The site addressed here on an Alloprevotella 7,8-dihydroneopterin aldolase poses a problem of mixed chemistry. Aromatic rings, valines and prolines lie among an aspartate, side-chain amides and glycine-rich backbone, so a binder must cover greasy surface without stranding polar groups. Every structure and binding effect below is computed by a model, and none is measured.

Target sequence: MIEIALHQLQFYAFHGCLPQERVVGGDYTVDVHLILPDATTAIEEDDLNGTVNYAGVYEVVREEMEKPSNLLEHVCGRINRRLLTTFPLISAVTLTLTKVNPPIGAACLGASVTITTKREEV

Starting nanobody, numbered sequentially like the target: QVQLQESGGGLVQPGGSLRLSCIASGRTSDISRAGWFRQVPGKERTFVSGISSILGNAYYVNSVKGRFTISRDRAKNTVYLQMNSLKPEDTAVYYCAAFGTIDLELYWGQGTQVTVSS

The two are predicted to dock like this:
């Protein structure tokens, strides 16, 4: 078993329910965790086909982050489904999407949604 | 509770450059994002560029990428828009905007005219 992670990918995006969020945008971070249940080919044979290209993972995340949505949950759902359909070796995706400095009427460093999606759920 | 003052507009020939400034005063510690918008008479304001306060990431619409640069000076509470390689279609009133995360308000400046013509 391999766990692959991308830590704190940074984006400027326009997600949210408030009109101001859609107009001005803001900072987001994404943490991605991937479970690959069969690690043998990557570990023992140094074969790229036995693993997942994390640059390709980033590209999926970037493309979905460019599509504004009301709910962070909706964004996470799109990303997780695309990662599972794009990369057959992945059995599960855990994604944390953080809105940095969220507009909630109080001082807050970030608000996040974490969603785990398993292959059998896609 | 936040006041924004733009400056730096004017008349310039195609291919020229201008630097817009937006100075914020009042309760500026609540501002998390700032940006530039532009408006041609008879049209709605359209987004040009934005910058965040925490990570400092910048965003540009496709029509200005590579020509415009947004930046900020936190010590002066000022956001800049450096506009290079100006085209006649960049002619507009440019507005500074800032978003306060405590009061949930979007603040606007008065606008500064940019005119690009030969």
């Amino acid at each position: 078993m391999i766990e692959i992670a991308l830590h704190q990918l940074q984006f400027y995006a326009f997600h949210g329910c408030l009109p101001q969020e859609r107009v001005v945008g803001g900072d987001y971070t994404v943490d991605v965790h991937l479970i690959l249940p069969d690690a043998t080919t990557a570990i023992e044979e140094d074969d790229l086909n036995g693993t997942v290209n994390y640059a390709g993972v980033y590209e999926v995340v970037r493309e979905e982050m460019e599509k504004p949505s009301n709910l962070l949950e909706h964004v996470c759902g799109r990303i997780n489904r695309r990662l599972l359909t794009t990369f057959p070796l992945i059995s599960a995706v855990t994604l944390t999407l953080t809105k940095v400095n969220p507009p909630i009427g109080a001082a807050c460093l970030g608000a996040s949604v974490t969603i785990t999606t398993k292959r059998e759920e896609v | 509770q936040v006041q924004l003052q733009e400056s730096g507009g004017g008349l310039v020939q195609p291919g020229g450059s201008l630097r817009l400034s937006c100075i914020a005063s009042g309760r500026t510690s609540d501002i998390s994002r700032a940006g530039w918008f532009r408006q041609v008479p008879g049209k709605e304001r359209t987004f040009v560029s934005g910058i965040s306060s925490i990570l400092g990431n910048a965003y540009y619409v496709n029509s200005v990428k590579g020509r415009f640069t947004i930046s900020r000076d936190r010590a002066k509470n000022t956001v800049y828009l450096q506009m290079n390689s100006l085209k006649p279609e960049d002619t507009a009133v440019y507005y500074c905007a800032a978003f306060g995360t405590i009061d949930l308000e979007l603040y606007w400046g008065q606008g500064t005219q940019v005119t690009v013509s030969s």

Each candidate mutates the nanobody and is compared with the incumbent, the best design so far.

The first candidate is p.Gly50Pro/p.Leu104Ser. Gly50 in CDR2 grazes target Tyr12, while Leu104 in CDR3 packs on target Pro103 and hydrogen-bonds through its backbone to Gln20. Predicted affinity decreases sharply, and no reliable complex emerges. Proline may distort the strand, and serine gives up nonpolar cover.

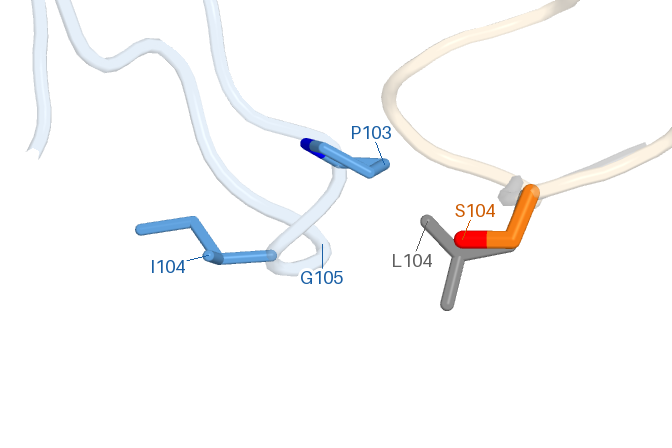
The p.Leu104Ser mutation beside target Pro103, Ile104 and Gly105, with the old side chain gray, the new one orange and the target blue. In every panel, a dashed line is a polar contact in that particular model; the description keeps to bonds found in a majority of the models.

In p.Phe99Ile/p.Thr101Met, both positions lie in CDR3. Phe99 rests on target Gln20 and Pro103; Thr101 touches target Pro102 and Pro103 and pairs its backbone with Gly105. The candidate is predicted to bind more weakly. Its pose is uncertain, though a long methionine could crowd the proline loop.

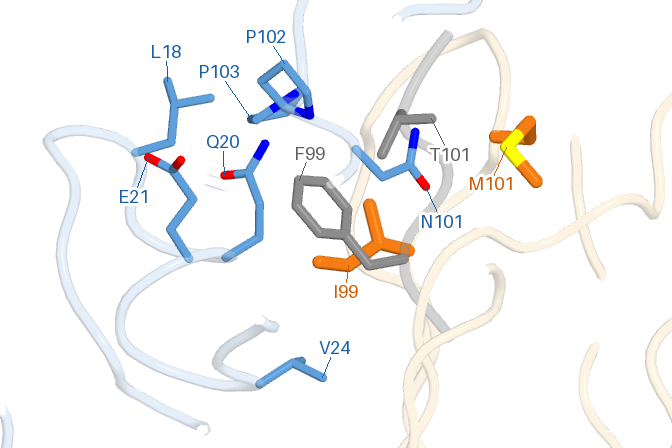
The p.Phe99Ile/p.Thr101Met pair near target Gln20, Pro102 and Pro103.

Next comes p.Arg33Asp/p.Tyr59Leu. Arg33 in CDR1 lies along target Val24, Gly25 and Gly26, hydrogen-bonding to the Gly25 backbone, and Tyr59 in CDR2 covers target Tyr12 and Phe14. The pair is predicted to be strongly deleterious, with no dependable pose. Aspartate lacks arginine's reach and donor groups, and leucine lacks a ring; either could matter.

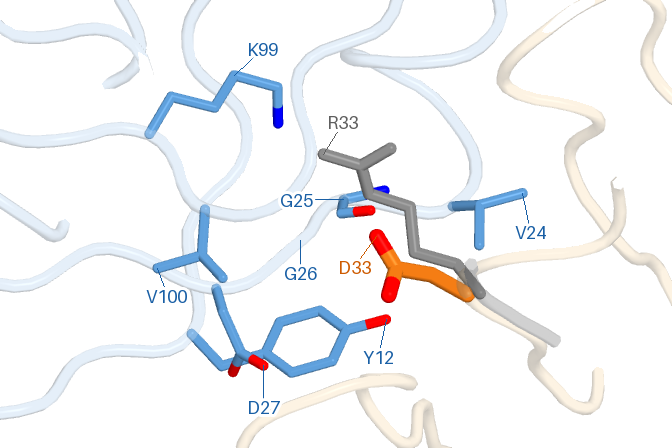
The p.Arg33Asp mutation near target Val24, Gly25 and Asp27.

With p.Tyr59Phe/p.Leu104Pro, the side chains resting on target Tyr12 and Phe14 and on target Pro103 change together. The result is predicted to be neutral, and the incumbent stays. Phe59 keeps both aromatic partners, suggesting that the hydroxyl is dispensable. Pro104 retains the backbone bond to target Gln20 and packs on Pro103 and Gly105.

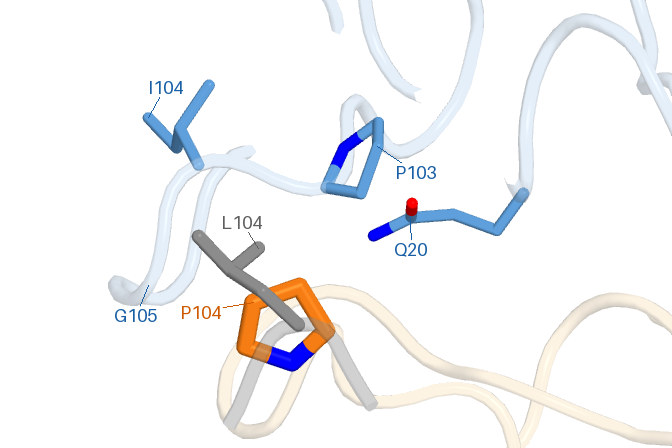
The p.Leu104Pro mutation with target Gln20, Pro103 and Gly105.

The single mutation p.Asn57His replaces a CDR2 amide that packs on target Tyr12 and hydrogen-bonds to Asp27. Predicted affinity decreases. Histidine contacts target Phe11 and Tyr12 but loses the Asp27 bond, for which the added packing apparently cannot compensate.

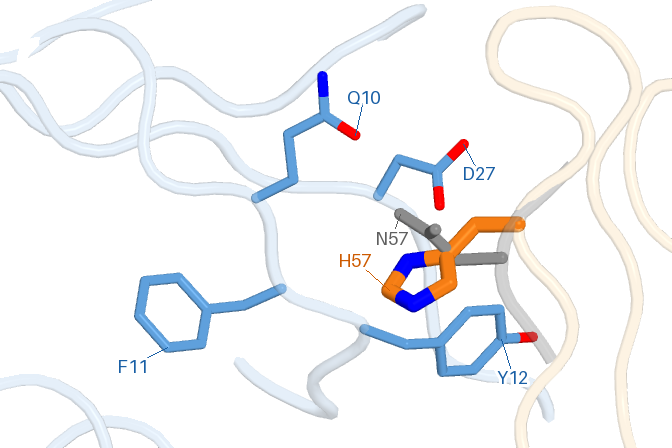
The p.Asn57His mutation among target Phe11, Tyr12 and Asp27.

Candidate p.Arg33Leu/p.Ser52Asp alters the arginine bonded to the target Gly25 backbone and a CDR2 serine bonded to target Asp27. It is predicted to bind far more weakly and cannot be placed with confidence. Leucine's side chain donates no hydrogen bond, and the new carboxylate would probably repel Asp27.

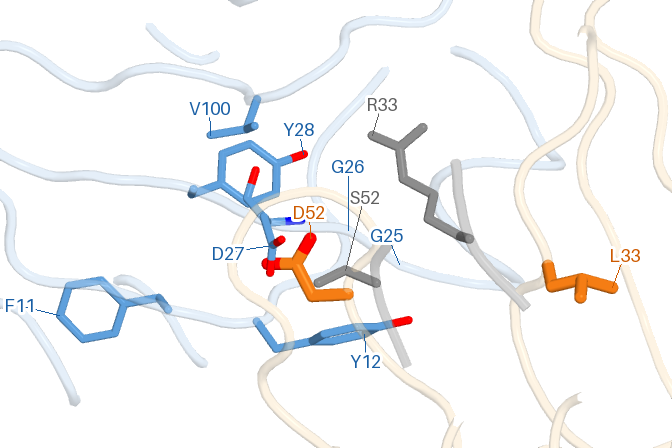
The p.Arg33Leu/p.Ser52Asp pair, overlaid on the incumbent's pose, near target Gly25 and Asp27.

In p.Gly56Thr/p.Ile102Phe, the outgoing CDR2 glycine brushes target Asp27 and the CDR3 isoleucine packs on target Ala106. The combination is predicted to be deleterious. With no trustworthy pose the cause stays open: the turn may need glycine's flexibility, or the ring may fit poorly.

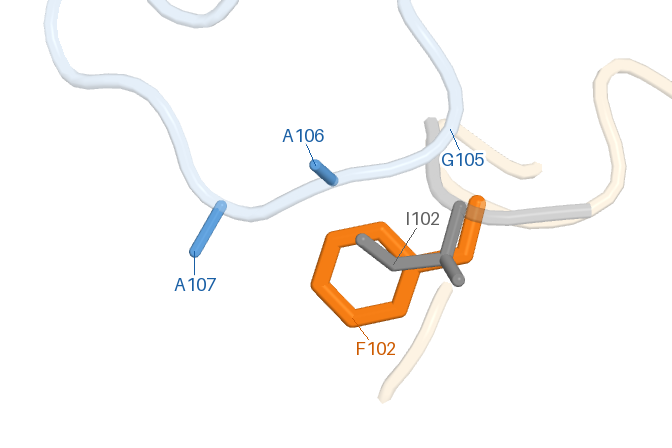
The p.Ile102Phe mutation beside target Gly105, Ala106 and Ala107.

Position 57 returns in p.Asn57Phe, again replacing the amide that meets target Tyr12 and Asp27. Weaker binding is predicted, and the placement is unreliable. Taken with the histidine result, this suggests that a compact partner for Asp27 is worth more than a ring beside Tyr12.

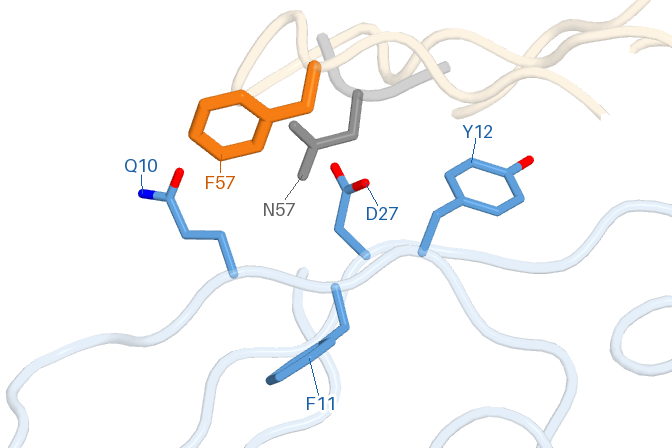
The p.Asn57Phe mutation near target Tyr12 and Asp27.

The mutation p.Leu55Val shortens a CDR2 residue that packs on target Gln10 and Asp27 and bonds to Asp27 through its backbone. It is predicted to be deleterious. Valine keeps only the Asp27 packing, perhaps because branching close to the backbone both limits its reach and disturbs the hydrogen bond.

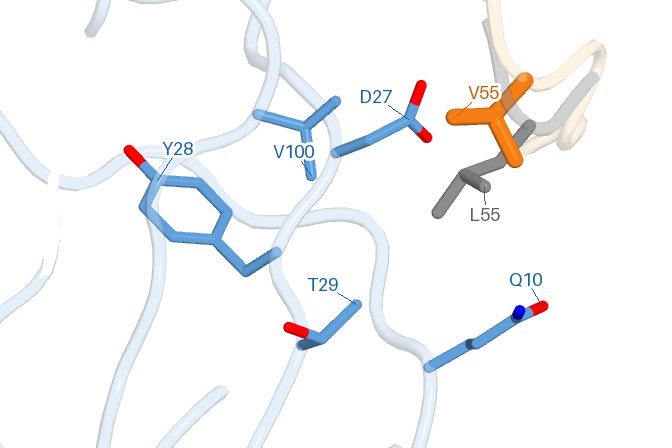
The p.Leu55Val mutation near target Gln10, Asp27 and Thr29.

Candidate p.Ile54Val/p.Tyr59Trp trims the CDR2 residue on target Val100 and Asn101 and enlarges the ring on target Tyr12 and Phe14. Predicted affinity is essentially unchanged, so neither mutation is kept. Both new residues retain those partners, and Trp59 also reaches target Glu66. These positions appear to tolerate conservative changes in size.

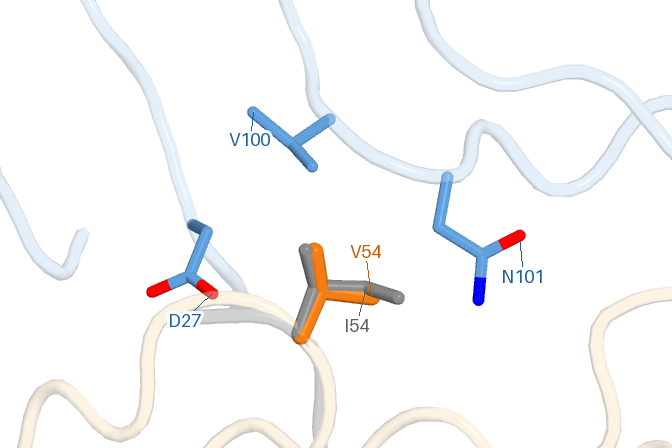
The p.Ile54Val mutation with target Val100 and Asn101.

In p.Ser32Gly/p.Phe99Trp, Ser32 of CDR1 starts against target Asn101, and Phe99 against target Gln20 and Pro103. A large decrease in affinity is predicted, without a credible pose. Tryptophan may overfill its space, although glycine could also loosen CDR1.

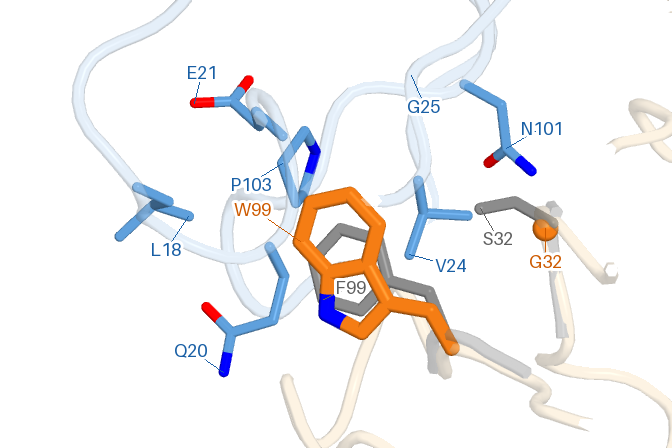
The p.Ser32Gly/p.Phe99Trp pair near target Gln20, Asn101 and Pro103.

Candidate p.Phe99Ala/p.Thr101Ser shrinks the residues that touch target Gln20, Pro102 and Pro103. It is predicted to bind more tightly and becomes the incumbent. Ala99 keeps the Gln20 contact, while Ser101 leaves the prolines, retains its backbone pairing with target Gly105 and hydrogen-bonds to Asn101, as does nanobody Ser32. Less bulk may let the loops settle into better polar contacts, though neither mutation can be credited alone.

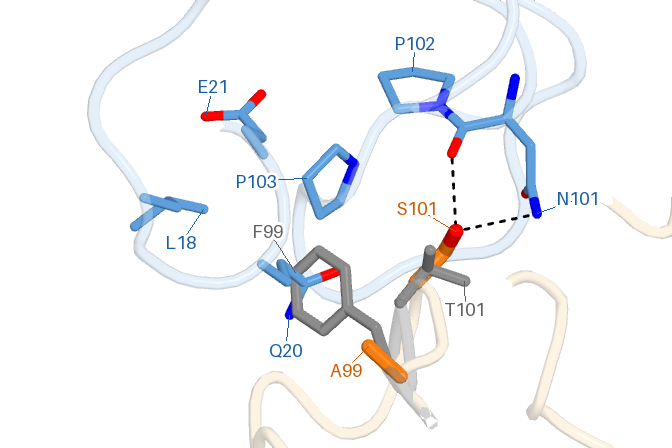
The p.Phe99Ala/p.Thr101Ser pair near target Gln20, Asn101 and Pro103.

On this background, p.Ser32Gln/p.Ala99Gln replaces the serine bonded to target Asn101 and the alanine touching target Gln20. The pair is predicted to be highly deleterious, and no convincing complex forms in the model. Crowding is plausible, since both side chains grow.

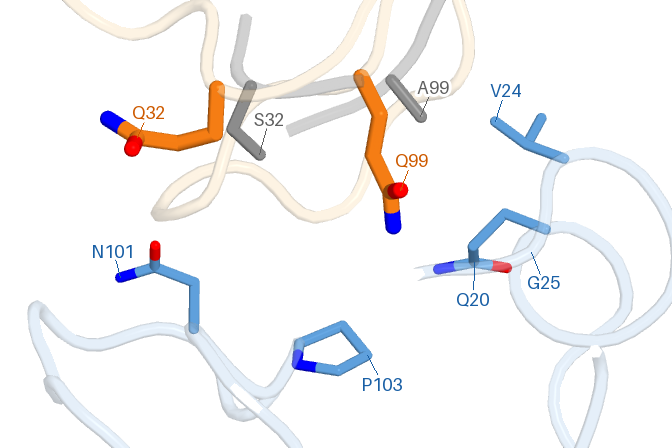
The p.Ser32Gln/p.Ala99Gln pair near target Gln20 and Asn101.

The mutation p.Gly35Asp adds a side chain at the end of CDR1, where glycine only skims target Val24. Predicted affinity decreases steeply. The pose is unresolved, but burying a charge beside a hydrophobic patch would be costly.

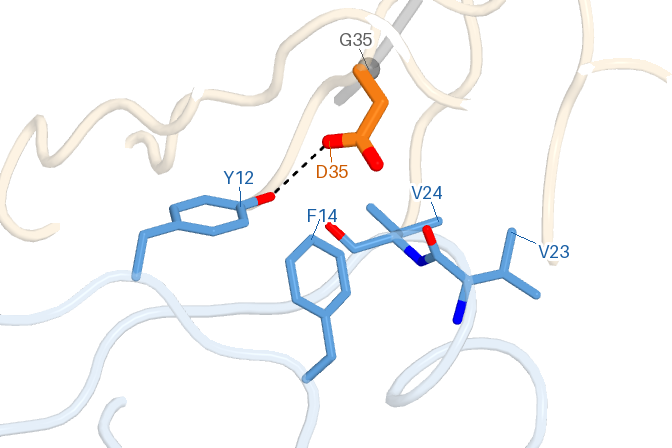
The p.Gly35Asp mutation near target Phe14, Val23 and Val24.

With p.Ser52Gly, the nanobody gives up a hydroxyl that hydrogen-bonds to target Asp27. The change is predicted to be beneficial and is carried forward. Glycine makes only glancing contact with target Tyr12 and Asp27, but nanobody Ser53 gains a bond to target Asn101, whose side-chain bonds to nanobody Ser32 and Ser101 lapse. Nanobody Arg33 now packs on target Gln20. The freed space may allow CDR2 to seat better.

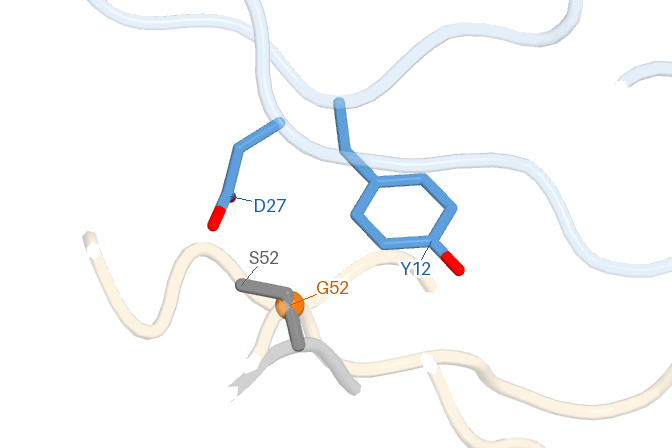
The p.Ser52Gly mutation beside target Tyr12 and Asp27.

In p.Ile54Leu/p.Ile102Gly, the first isoleucine contacts target Val100 and Asn101, and the second target Ala106 and Ala107. The predicted effect is neutral, leaving the incumbent in place. Leu54 packs on target Val100 and Leu109, and Gly102 takes over a backbone bond to target Gly105 from nanobody Ser101. New hydrogen bonds elsewhere may offset the lost packing.

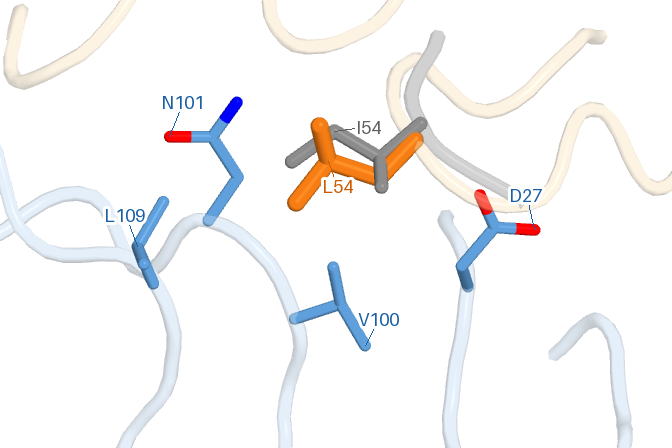
The p.Ile54Leu mutation near target Val100, Asn101 and Leu109.

Candidate p.Arg33Leu/p.Ile51Tyr removes an arginine that now packs on target Gln20 and Val24 and bonds to the backbones of Gly25 and Asn101. Ile51 in CDR2 has only slight contact with target Tyr12. Much weaker binding is predicted, with no reliable pose. Losing arginine's bonds is a likely cause, although tyrosine could disrupt the nanobody's own packing.

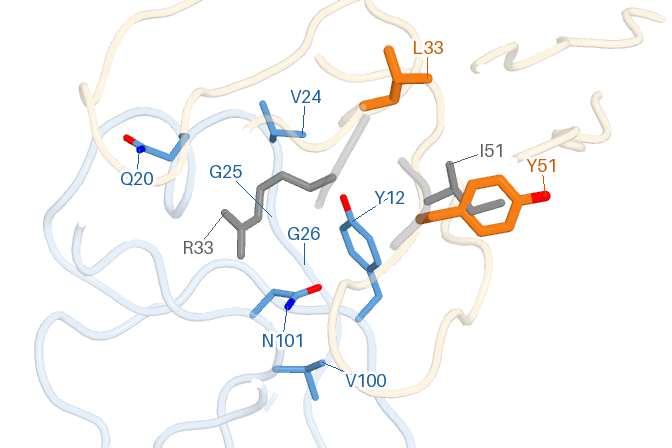
The p.Arg33Leu/p.Ile51Tyr pair, overlaid on the incumbent's pose, near target Tyr12, Gly25 and Asn101.

In p.Ser53Met/p.Ile54Thr, the outgoing serine hydrogen-bonds to target Asn101, and the isoleucine packs on Val100 and Asn101. Predicted affinity increases, and both mutations are adopted. Thr54 keeps the Val100 contact and takes over the Asn101 bond, while Met53 hardly meets the target, just brushing Asp27. Threonine's methyl and hydroxyl seem suited to this mixed surface, but its contribution is not isolated.

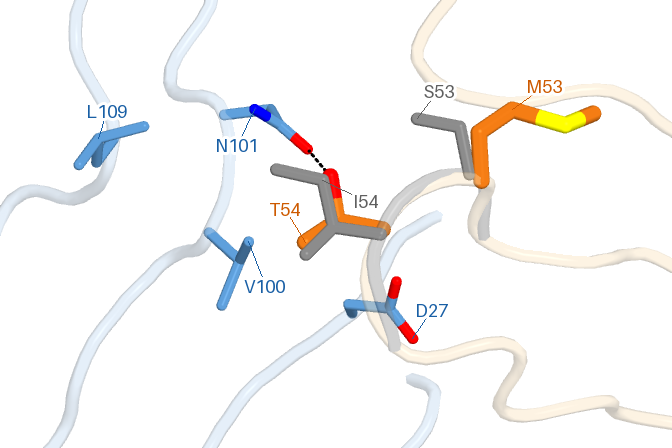
The p.Ser53Met/p.Ile54Thr pair near target Asp27, Val100 and Asn101.

This is the best design overall, carrying p.Ser52Gly/p.Ser53Met/p.Ile54Thr/p.Phe99Ala/p.Thr101Ser. It has a confidently modelled interface and is predicted to bind far more tightly than the starting nanobody.

Final sequence: QVQLQESGGGLVQPGGSLRLSCIASGRTSDISRAGWFRQVPGKERTFVSGIGMTLGNAYYVNSVKGRFTISRDRAKNTVYLQMNSLKPEDTAVYYCAAAGSIDLELYWGQGTQVTVSS

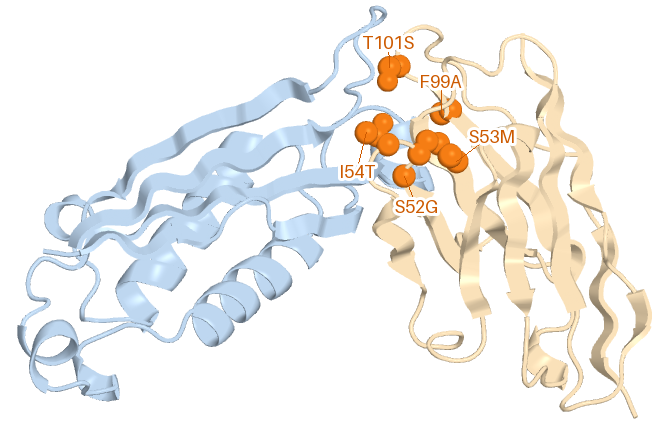
The final complex, with the target pale blue, the nanobody pale orange and the mutated side chains as orange spheres.

For this target, the predictions favor a close-fitting nanobody with well-placed hydrogen bonds. Keep Arg33 reaching to the target backbone at Gly25 and Asn101, although it was only ever replaced alongside another mutation. Asn57 and the Leu55 backbone should meet target Asp27. An aromatic ring at nanobody position 59, with framework Phe47, covers the target's Tyr12 and Phe14 patch, while nanobody Phe37, Leu106 and Trp108 cover the patch at target Val23 and Val24.

Small side chains are favored at nanobody position 52 and, as a pair, at 99 and 101, where Ser101 bonds to the target backbone from Asn101 to Gly105. Threonine at 54, tested with Met53, serves both target Val100 and Asn101, and leucine or proline at 104 covers target Pro103. The predictions argue against rings at nanobody position 57, valine at 55 and aspartate at 35. Less certainly, because the evidence comes from paired mutations, they also disfavor an acid facing target Asp27 and added bulk at nanobody positions 32, 99 and 101.